# Side-chain swaps in a nanobody against a four-helix bundle protein

The surface covered by the nanobody is mostly helical, with short stretches of loop. It is rich in glutamate and aspartate, interspersed with leucines, a tyrosine and arginines. It belongs to a four-helix bundle protein from the Bacteroidota/Chlorobiota group, of which the sequence shown may be one domain. All structures and statements about binding here come from calculation, not from experiment.

Target sequence: MNSFEDLEVWKHCRLYRIAIRETLKTFPREEKYLLIDQLARCSRSVTANIAEGHGRFHYADNLKFCRNARGSLNETLDHLICANDENIITTEKLNELRTSYENCFRLLNGYIAYLKTRLDQSKG

Starting nanobody sequence: EVQLVESGGGLVQAGESLRLSCAASGSIFNIKRMGWYRQPPGKQREGVAAISSSGRALYAESVKGRFAISKANAKNTVYLQMNSLRPEDTAVYYCKVFGNGETYWGQGTQVTVSS

Structure prediction before any mutation:
């Protein structure tokens, strides 16, 4: 039985989550309950949903959690763009994180496609 | 050049409501975000609610479900409807506007909630 820690998508989303956490240290303190909180929550939600889906017996349940993870992943980028719009992070920093986001998005879509195939096969 | 005028603060009893407004005047354009921040007694200023140019709202967890942020784009005005007020909501409330590539702050309005 393989841990969710073996999933490439989880590993890369974890690295992305860590990069966001490091970037959040530079945010203005008045954003603590707004942008800081939302980015921290949605970046943790990505890896949490992937892990929870992996623990589900049914492919349909796993797929549902991975789609939630994809939603949270997109939310992280929107908040980072908001931070850049307000000069909280530089365009250089945004582009670094966007590259990490894009890798996570590609891996997550690949995992979702795999799960869809397994779900279709399980239906007969 | 750019001025933010807050209004609507005051003294109220717990459970009551207040509505704050903030009008931005002067040469302001390209508003990307408007919001409300508060400084409780003896504490640092903290975010309460913010709304983007597209209308997406964010709320601090402590006010979610009780407070509602909205804006009137034609008037460059942002509102904060504060319902079910609690003593811990006592603070100076500041309007913040990000536009012209800059951050503007209002002078603040006192909200005091007695038990």
């Amino acid at each position: 039985m393989n841990s969710f820690e073996d999933l490439e998508v989880w590993k890369h989303c974890r690295l992305y989550r860590i990069a966001i956490r490091e970037t959040l240290k530079t945010f203005p303190r008045e954003e603590k309950y707004l942008l800081i909180d939302q980015l921290a929550r949605c970046s943790r939600s990505v890896t949490a949903n992937i892990a929870e889906g992996h623990g589900r017996f049914h492919y349909a349940d796993n797929l549902k959690f991975c789609r939630n993870a994809r939603g949270s992943l997109n939310e992280t980028l929107d908040h980072l763009i908001c931070a850049n719009d307000e000069n909280i992070i530089t365009t250089e920093k945004l582009n670094e994180l966007r590259t990490s986001y894009e890798n996570c998005f590609r891996l997550l879509n690949g995992y979702i496609a795999y799960l869809k195939t397994r779900l279709d096969q399980s239906k007969g | 050049e750019v001025q933010l005028v807050e209004s609507g603060g005051g003294l109220v009893q717990a459970g009551e409501s207040l509505r704050l407004s903030c009008a931005a005047s002067g040469s302001i354009f390209n508003i990307k975000r408007m919001g409300w921040y508060r400084q409780p007694p003896g504490k640092q200023r903290e975010g309460v609610a913010a709304i983007s140019s597209s209308g997406r709202a964010l709320y601090a967890e402590s006010v979610k479900g009780r407070f509602a942020i909205s804006k009137a784009n034609a008037k460059n005005t942002v509102y904060l409807q504060m319902n079910s007020l609690r003593p811990e909501d006592t603070a100076v409330y500041y309007c913040k506007v990000f536009g012209n590539g800059e951050t503007y702050w209002g002078q603040g309005t006192q909200v005091t909630v007695s038990s």

Residues are numbered sequentially along each chain, not by an antibody scheme, and every swap is in the binder. Each mutant is built from and compared with the reference, the best design up to that point, which is initially the starting nanobody.

## CDR3 and CDR2 at the target's polar residues

G101Y replaces a CDR3 glycine that only grazes target N87. The swap is predicted to destabilize the complex and is not kept. The tyrosine comes no closer to a real contact, and binder L58 loses touch with target H79. These contacts explain little, though the loop may need the backbone freedom of glycine.

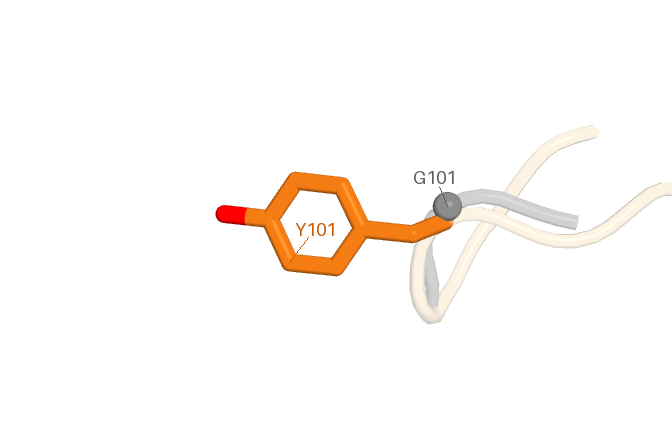
G101Y, with the old residue in gray and the new one in orange; target residues, blue in these close-ups, are too distant to appear here. Dashes in these pictures mark polar contacts in a single prediction; the text goes by what most predictions agree on, which may be fewer bonds.

L58S/F98Y changes a CDR2 leucine that lies against target L34, Q38 and H79, and a CDR3 phenylalanine that rests on target D85 and E86. The pair is predicted to be harmless but no improvement, so the reference stands. Binder S58 trades the leucine's packing for a hydrogen bond to target Q38. Binder Y98 keeps the ring contacts and hydrogen-bonds to target N87 and the D85 backbone. Polar gains may offset the lost packing.

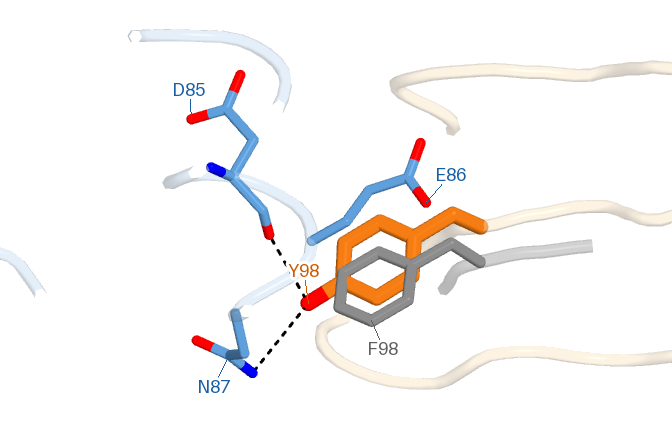
F98Y from the L58S/F98Y mutant, with target D85, E86 and N87.

F98Y alone adds a hydroxyl to the ring lying on target D85 and E86. Predicted binding is essentially unchanged, and the mutant is set aside. The tyrosine stays on target E86 and hydrogen-bonds to N87 but leaves D85. An exposed hydrogen bond often gains little, because water can serve both partners equally well.

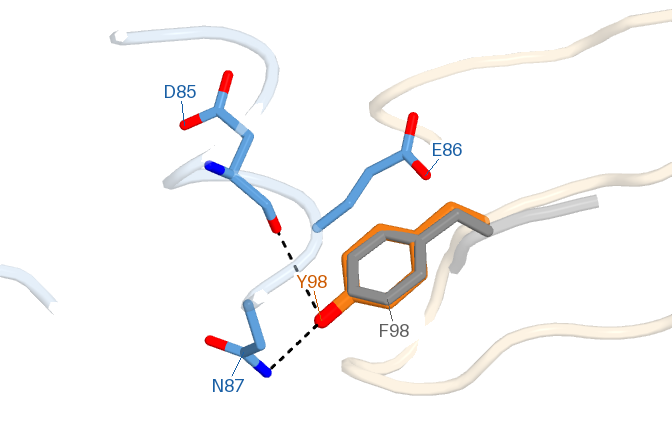
The single swap F98Y, with target D85, E86 and N87.

Y59W enlarges a CDR2 residue that has only glancing contact with target Y33, L34 and Q38. This is predicted to be neutral and is not adopted. Tryptophan skims the same residues, suggesting that the position is too peripheral for a larger ring to help.

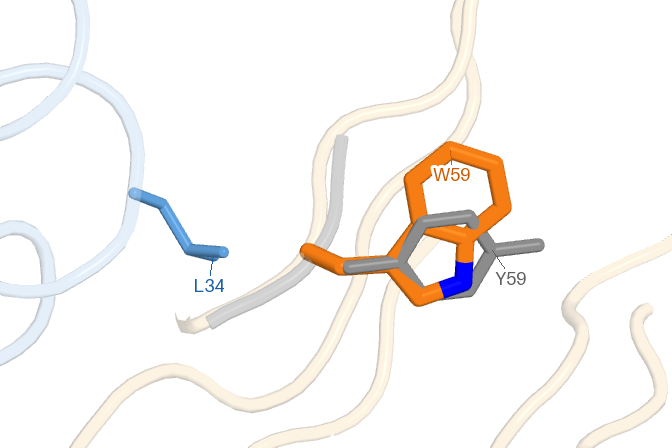
Y59W beside target L34.

R56K/F98Y alters the CDR2 arginine that forms salt bridges with target E75 and D78, together with the phenylalanine on target D85 and E86. The complex is predicted to be about as stable as the reference, which is retained. Binder K56 pairs with target D78 only, while Y98 keeps the ring contacts and hydrogen-bonds to target N87. Since F98Y alone is neutral, lysine appears to be an adequate source of positive charge here.

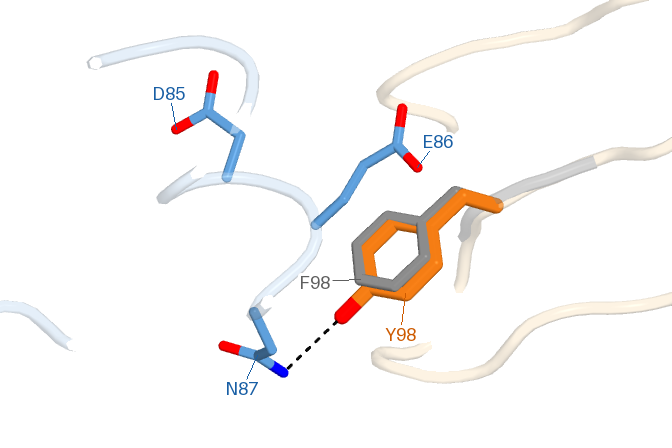
F98Y from the R56K/F98Y mutant, with target D85, E86 and N87.

## CDR2 over target L34, L35 and Q38

A50G/L58V/F98V shrinks an alanine that brushes target L34, the leucine on target L34, Q38 and H79, and the phenylalanine on target D85 and E86. The mutant is predicted to bind more weakly and is dropped. Binder V58 no longer reaches target H79, and V98 touches only E86. Binder R33 loses its salt bridge to target E31, and binder Y37 shifts its packing from target L34 to E31. A new backbone hydrogen bond from binder Y59 to target Q38 seems not to make up for the thinner packing, but no single swap can be blamed.

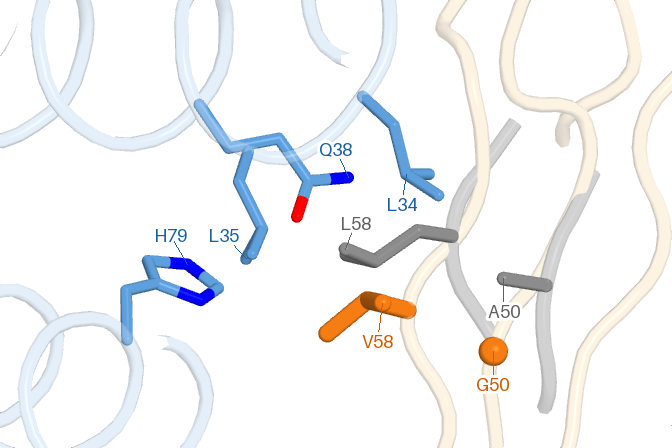
L58V and A50G, with target L34, L35, Q38 and H79.

L58I moves the branch point of the side chain that contacts target L34, Q38 and H79. It is predicted to stabilize the complex and becomes the reference. Isoleucine keeps target L34 and Q38 and exchanges H79 for L35. Its shape probably fits the neighboring target leucines better, with no change in size.

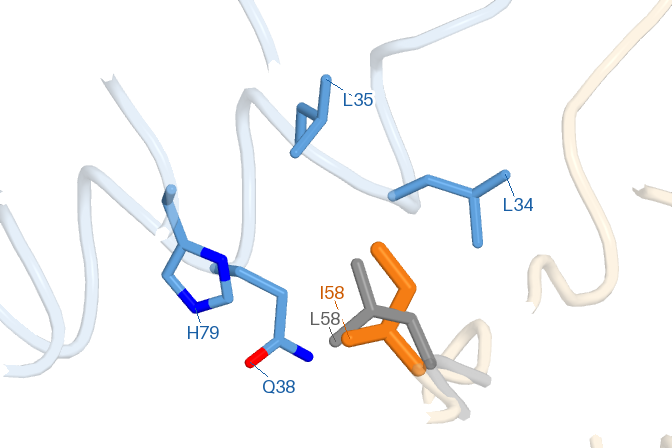
L58I, with target L34, L35, Q38 and H79.

R56G/I58L removes the arginine paired with target E75 and D78 and returns the isoleucine on target L34, L35 and Q38 to leucine. The combination is predicted to be harmful, leaving the L58I design in place. Binder G56 has no lasting contact, while L58 touches the same residues as isoleucine did, including target L35. The missing salt bridges are a plausible cost, but the mutant also undoes a helpful swap, and the two effects cannot be separated.

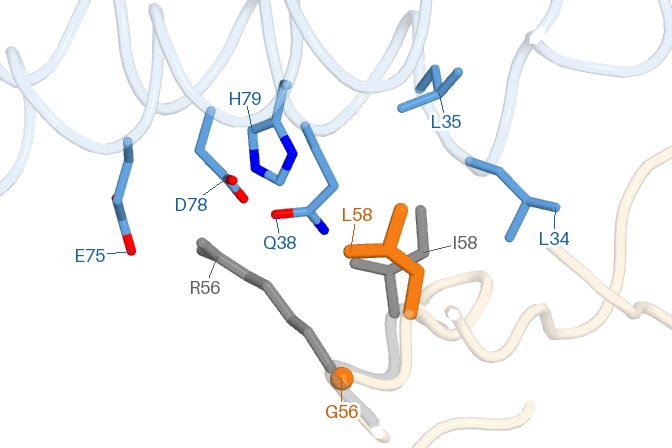
I58L and R56G, with target L34, L35, Q38, E75, D78 and H79.

## The CDR loops around target E86

R33V/Y59W replaces the CDR1 arginine that forms salt bridges with target E31 and E86 and lies against L35 and E86, along with the peripheral tyrosine near target Y33, L34 and Q38. The mutant is predicted to destabilize the complex severely and is discarded. It cannot be placed reliably on the target, so its contacts are unknown. Y59W was neutral earlier, which points to the loss of arginine: valine has neither the charge nor the length to engage the glutamates.

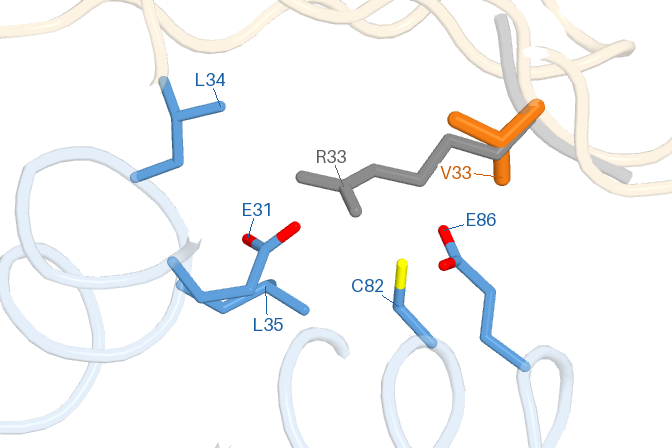
R33V overlaid on the reference pose, with target E31, L34, L35, C82 and E86.

T103Y puts an aromatic ring at a CDR3 position where threonine makes no consistent target contact. Binding is predicted to be weaker, and the reference stays. The tyrosine hydrogen-bonds to both the side chain and the backbone of target E86, but binder K96 loses its salt bridges to target E31 and E86. In this setting the new bonds may cost more in displaced charge pairing than they return.

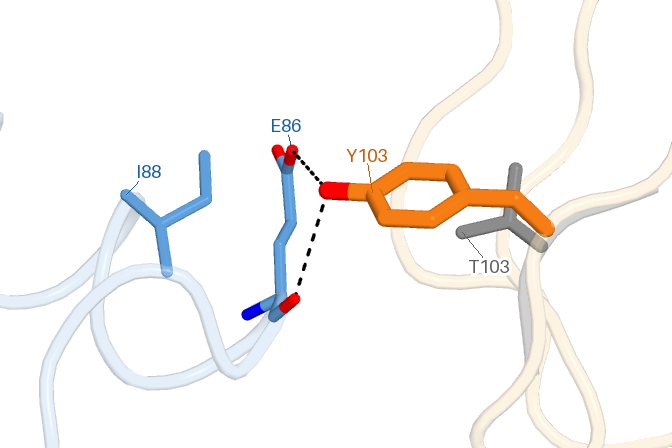
T103Y, with target E86 and I88.

R33K/Y59L/F98I changes the arginine spanning target E31, L35 and E86, the tyrosine skimming target Y33, L34 and Q38, and the phenylalanine on target D85 and E86. This mutant is predicted to bind much more weakly and is not carried forward. Binder K33 and I98 each retain only target E86, L59 just grazes target L34, and I58 loses target L35. Binder E61 gains a salt bridge to target R41, and binder Y37 gains packing against target E31. The reduced reach at position 33 is a likely contributor, although the swaps are not isolated.

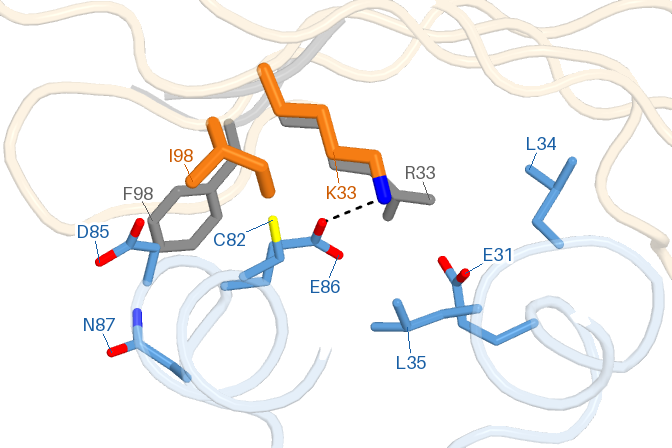
R33K and F98I, with target E31, L34, L35, C82, D85, E86 and N87.

S52L/F98Y/E102A combines a swap of the phenylalanine on target D85 and E86 with swaps of a CDR2 serine and a CDR3 glutamate, neither of which has a persistent target contact. The set is predicted to be helpful, and all three swaps enter the reference. Binder L52 settles against target L35 and C82, Y98 rests on target E86 and hydrogen-bonds to N87, and A102 remains out of contact. Binder S53 gains a hydrogen bond to target D85, while binder R33 leaves target L35 and binder K96 loses its bridge to target E31. Added nonpolar burial and less negative charge near an acidic surface could both contribute, but neither is tested alone.

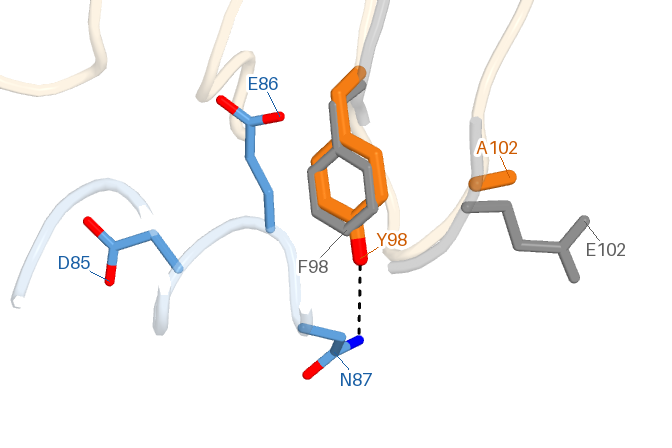
F98Y and E102A, with target D85, E86 and N87.

A50G/T103Y trims the alanine that brushes target L34 and enlarges the threonine that stays clear of the target. The mutant is predicted to bind more tightly and takes over as the reference. Binder G50 still only grazes target L34, and Y103 again hydrogen-bonds to the side chain and backbone of target E86. This time binder K96 regains its salt bridge to target E31, while binder Y98 touches target N87 without hydrogen-bonding to it. The contrast with T103Y alone suggests that the tyrosine pays off when K96 can stay paired. Whether A50G or the previously adopted swaps allow this is unresolved.

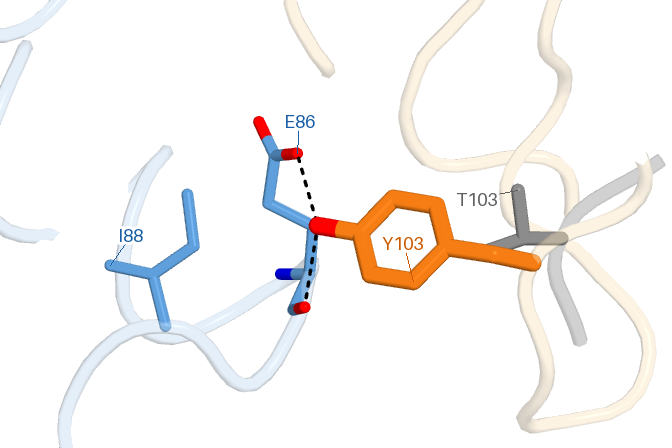
T103Y from the A50G/T103Y mutant, with target E86 and I88.

## Contacts with target E30, E31 and E86

K96Y replaces the CDR3 lysine that now forms salt bridges with target E30 and E31. It is predicted to be very harmful and is not kept. The modelled placement becomes too uncertain for contacts to be read. A bulky neutral ring presumably cannot stand in for a flexible positive side chain beside these carboxylates.

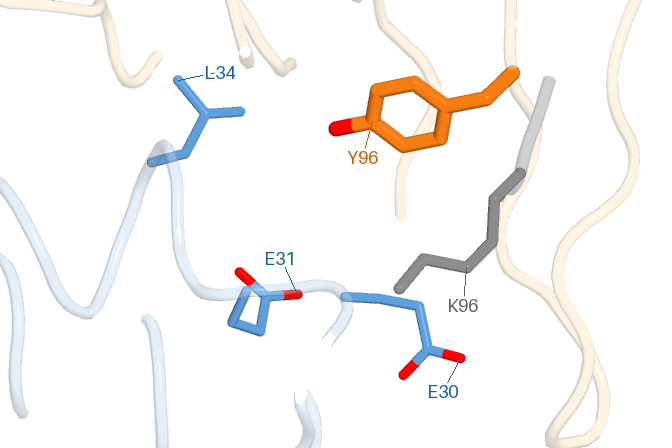
K96Y, with target E30, E31 and L34.

Y103D exchanges the tyrosine hydrogen-bonded to target E86 for a short acid. The swap is predicted to destabilize the complex, so tyrosine stays. Binder D103 makes no sustained contact, and K96 again loses target E31. Binder R56 recovers a salt bridge to target D78, and binder Y98 returns to hydrogen bonding with target N87. Aspartate is probably too short to reach target E86, and its charge would be repelled there.

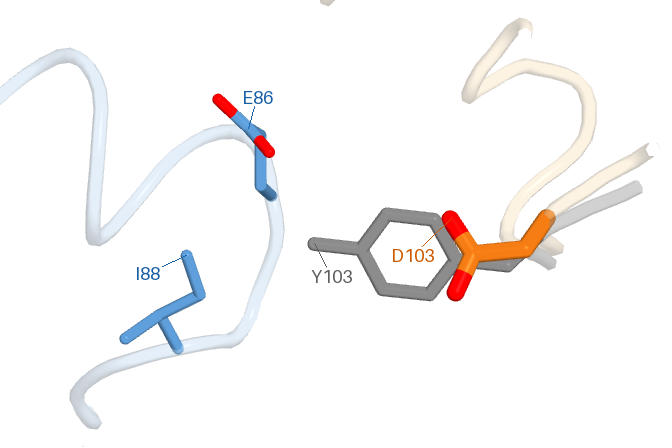
Y103D, with target E86 and I88.

S53A/K96E removes the CDR2 hydroxyl bonded to target D85 and reverses the charge of the lysine paired with target E30 and E31. Far weaker binding is predicted, and the reference is unchanged. No dependable binding arrangement emerges. Repulsion between the new glutamate and the target's glutamates is the likeliest cause, in keeping with K96Y, though the lost serine bond may add to it.

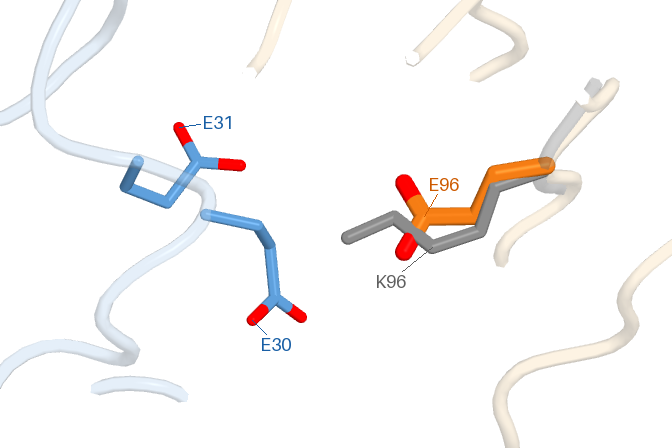
K96E overlaid on the reference pose, with target E30 and E31.

R33K, now on its own, conserves the charge of the arginine that bridges target E31 and E86 and lies against E86. It is predicted to destabilize the complex strongly, and arginine is retained. Lysine makes the same contacts, so these alone do not explain the result. Nearby, binder K32 loses target D85, I58 loses target L35, and Y103 loses its bond to the target E86 side chain, although binder S53 gains a backbone hydrogen bond to target E86. Arginine's longer reach and flat guanidinium group may hold the surrounding contacts in register.

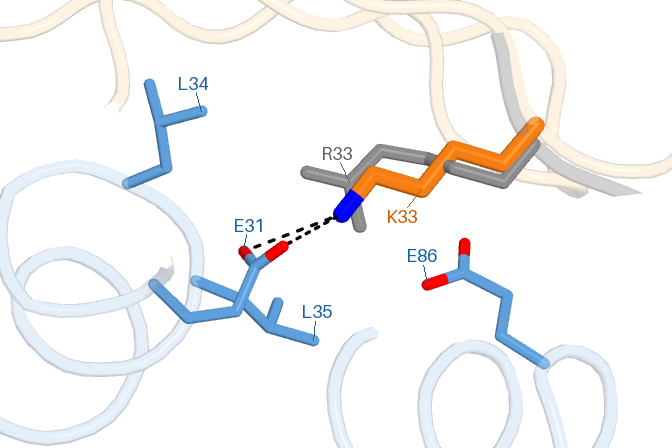
R33K, with target E31, L34, L35 and E86.

## The complete interface

The best design overall carries A50G/S52L/L58I/F98Y/E102A/T103Y. It is predicted to bind much more tightly than the starting nanobody, with a confidently modelled interface.

Final nanobody sequence: EVQLVESGGGLVQAGESLRLSCAASGSIFNIKRMGWYRQPPGKQREGVAGILSSGRAIYAESVKGRFAISKANAKNTVYLQMNSLRPEDTAVYYCKVYGNGAYYWGQGTQVTVSS

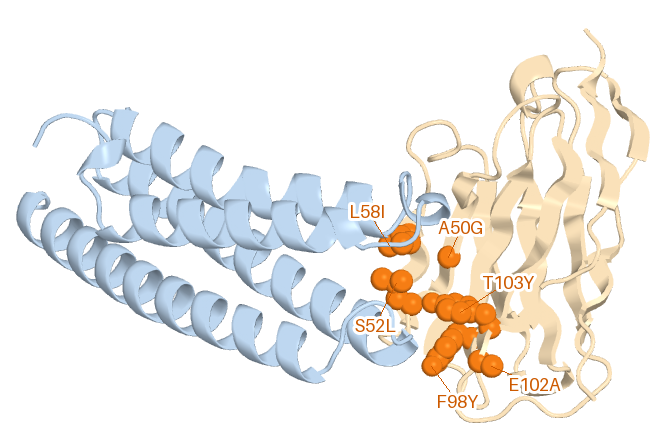
The final complex, with the target in pale blue, the binder in pale orange and the side chains that differ from the start as orange spheres.

The predictions favor, above all, positive side chains facing the target's glutamates: binder R33 between target E31 and E86, and binder K96 at target E30 and E31. Binder R56 reaches target E75, and lysine appears tolerable there.

Beside these charges, the predictions favor close aliphatic packing, with binder I58 on target L34, L35 and Q38, and binder L52, adopted as part of a set, on target L35 and C82. Binder position 98 accepts phenylalanine or tyrosine against target E86. Tyrosine at binder position 103 bonds to the same glutamate but is favored only in a setting where K96 stays paired. Binder S53 hydrogen-bonds to target D85, and framework residues Y37, Q44, E46 and G47, never varied, cover target R29, E30, E31, Y33 and L34.

The predictions argue against replacing binder R33, even with lysine, against removing or reversing the charge of K96, and against aspartate at position 103. Larger rings at peripheral binder positions 59 and 101 bring no predicted benefit, and new hydrogen bonds are disfavored when they come at the expense of the salt bridges to the target's glutamates.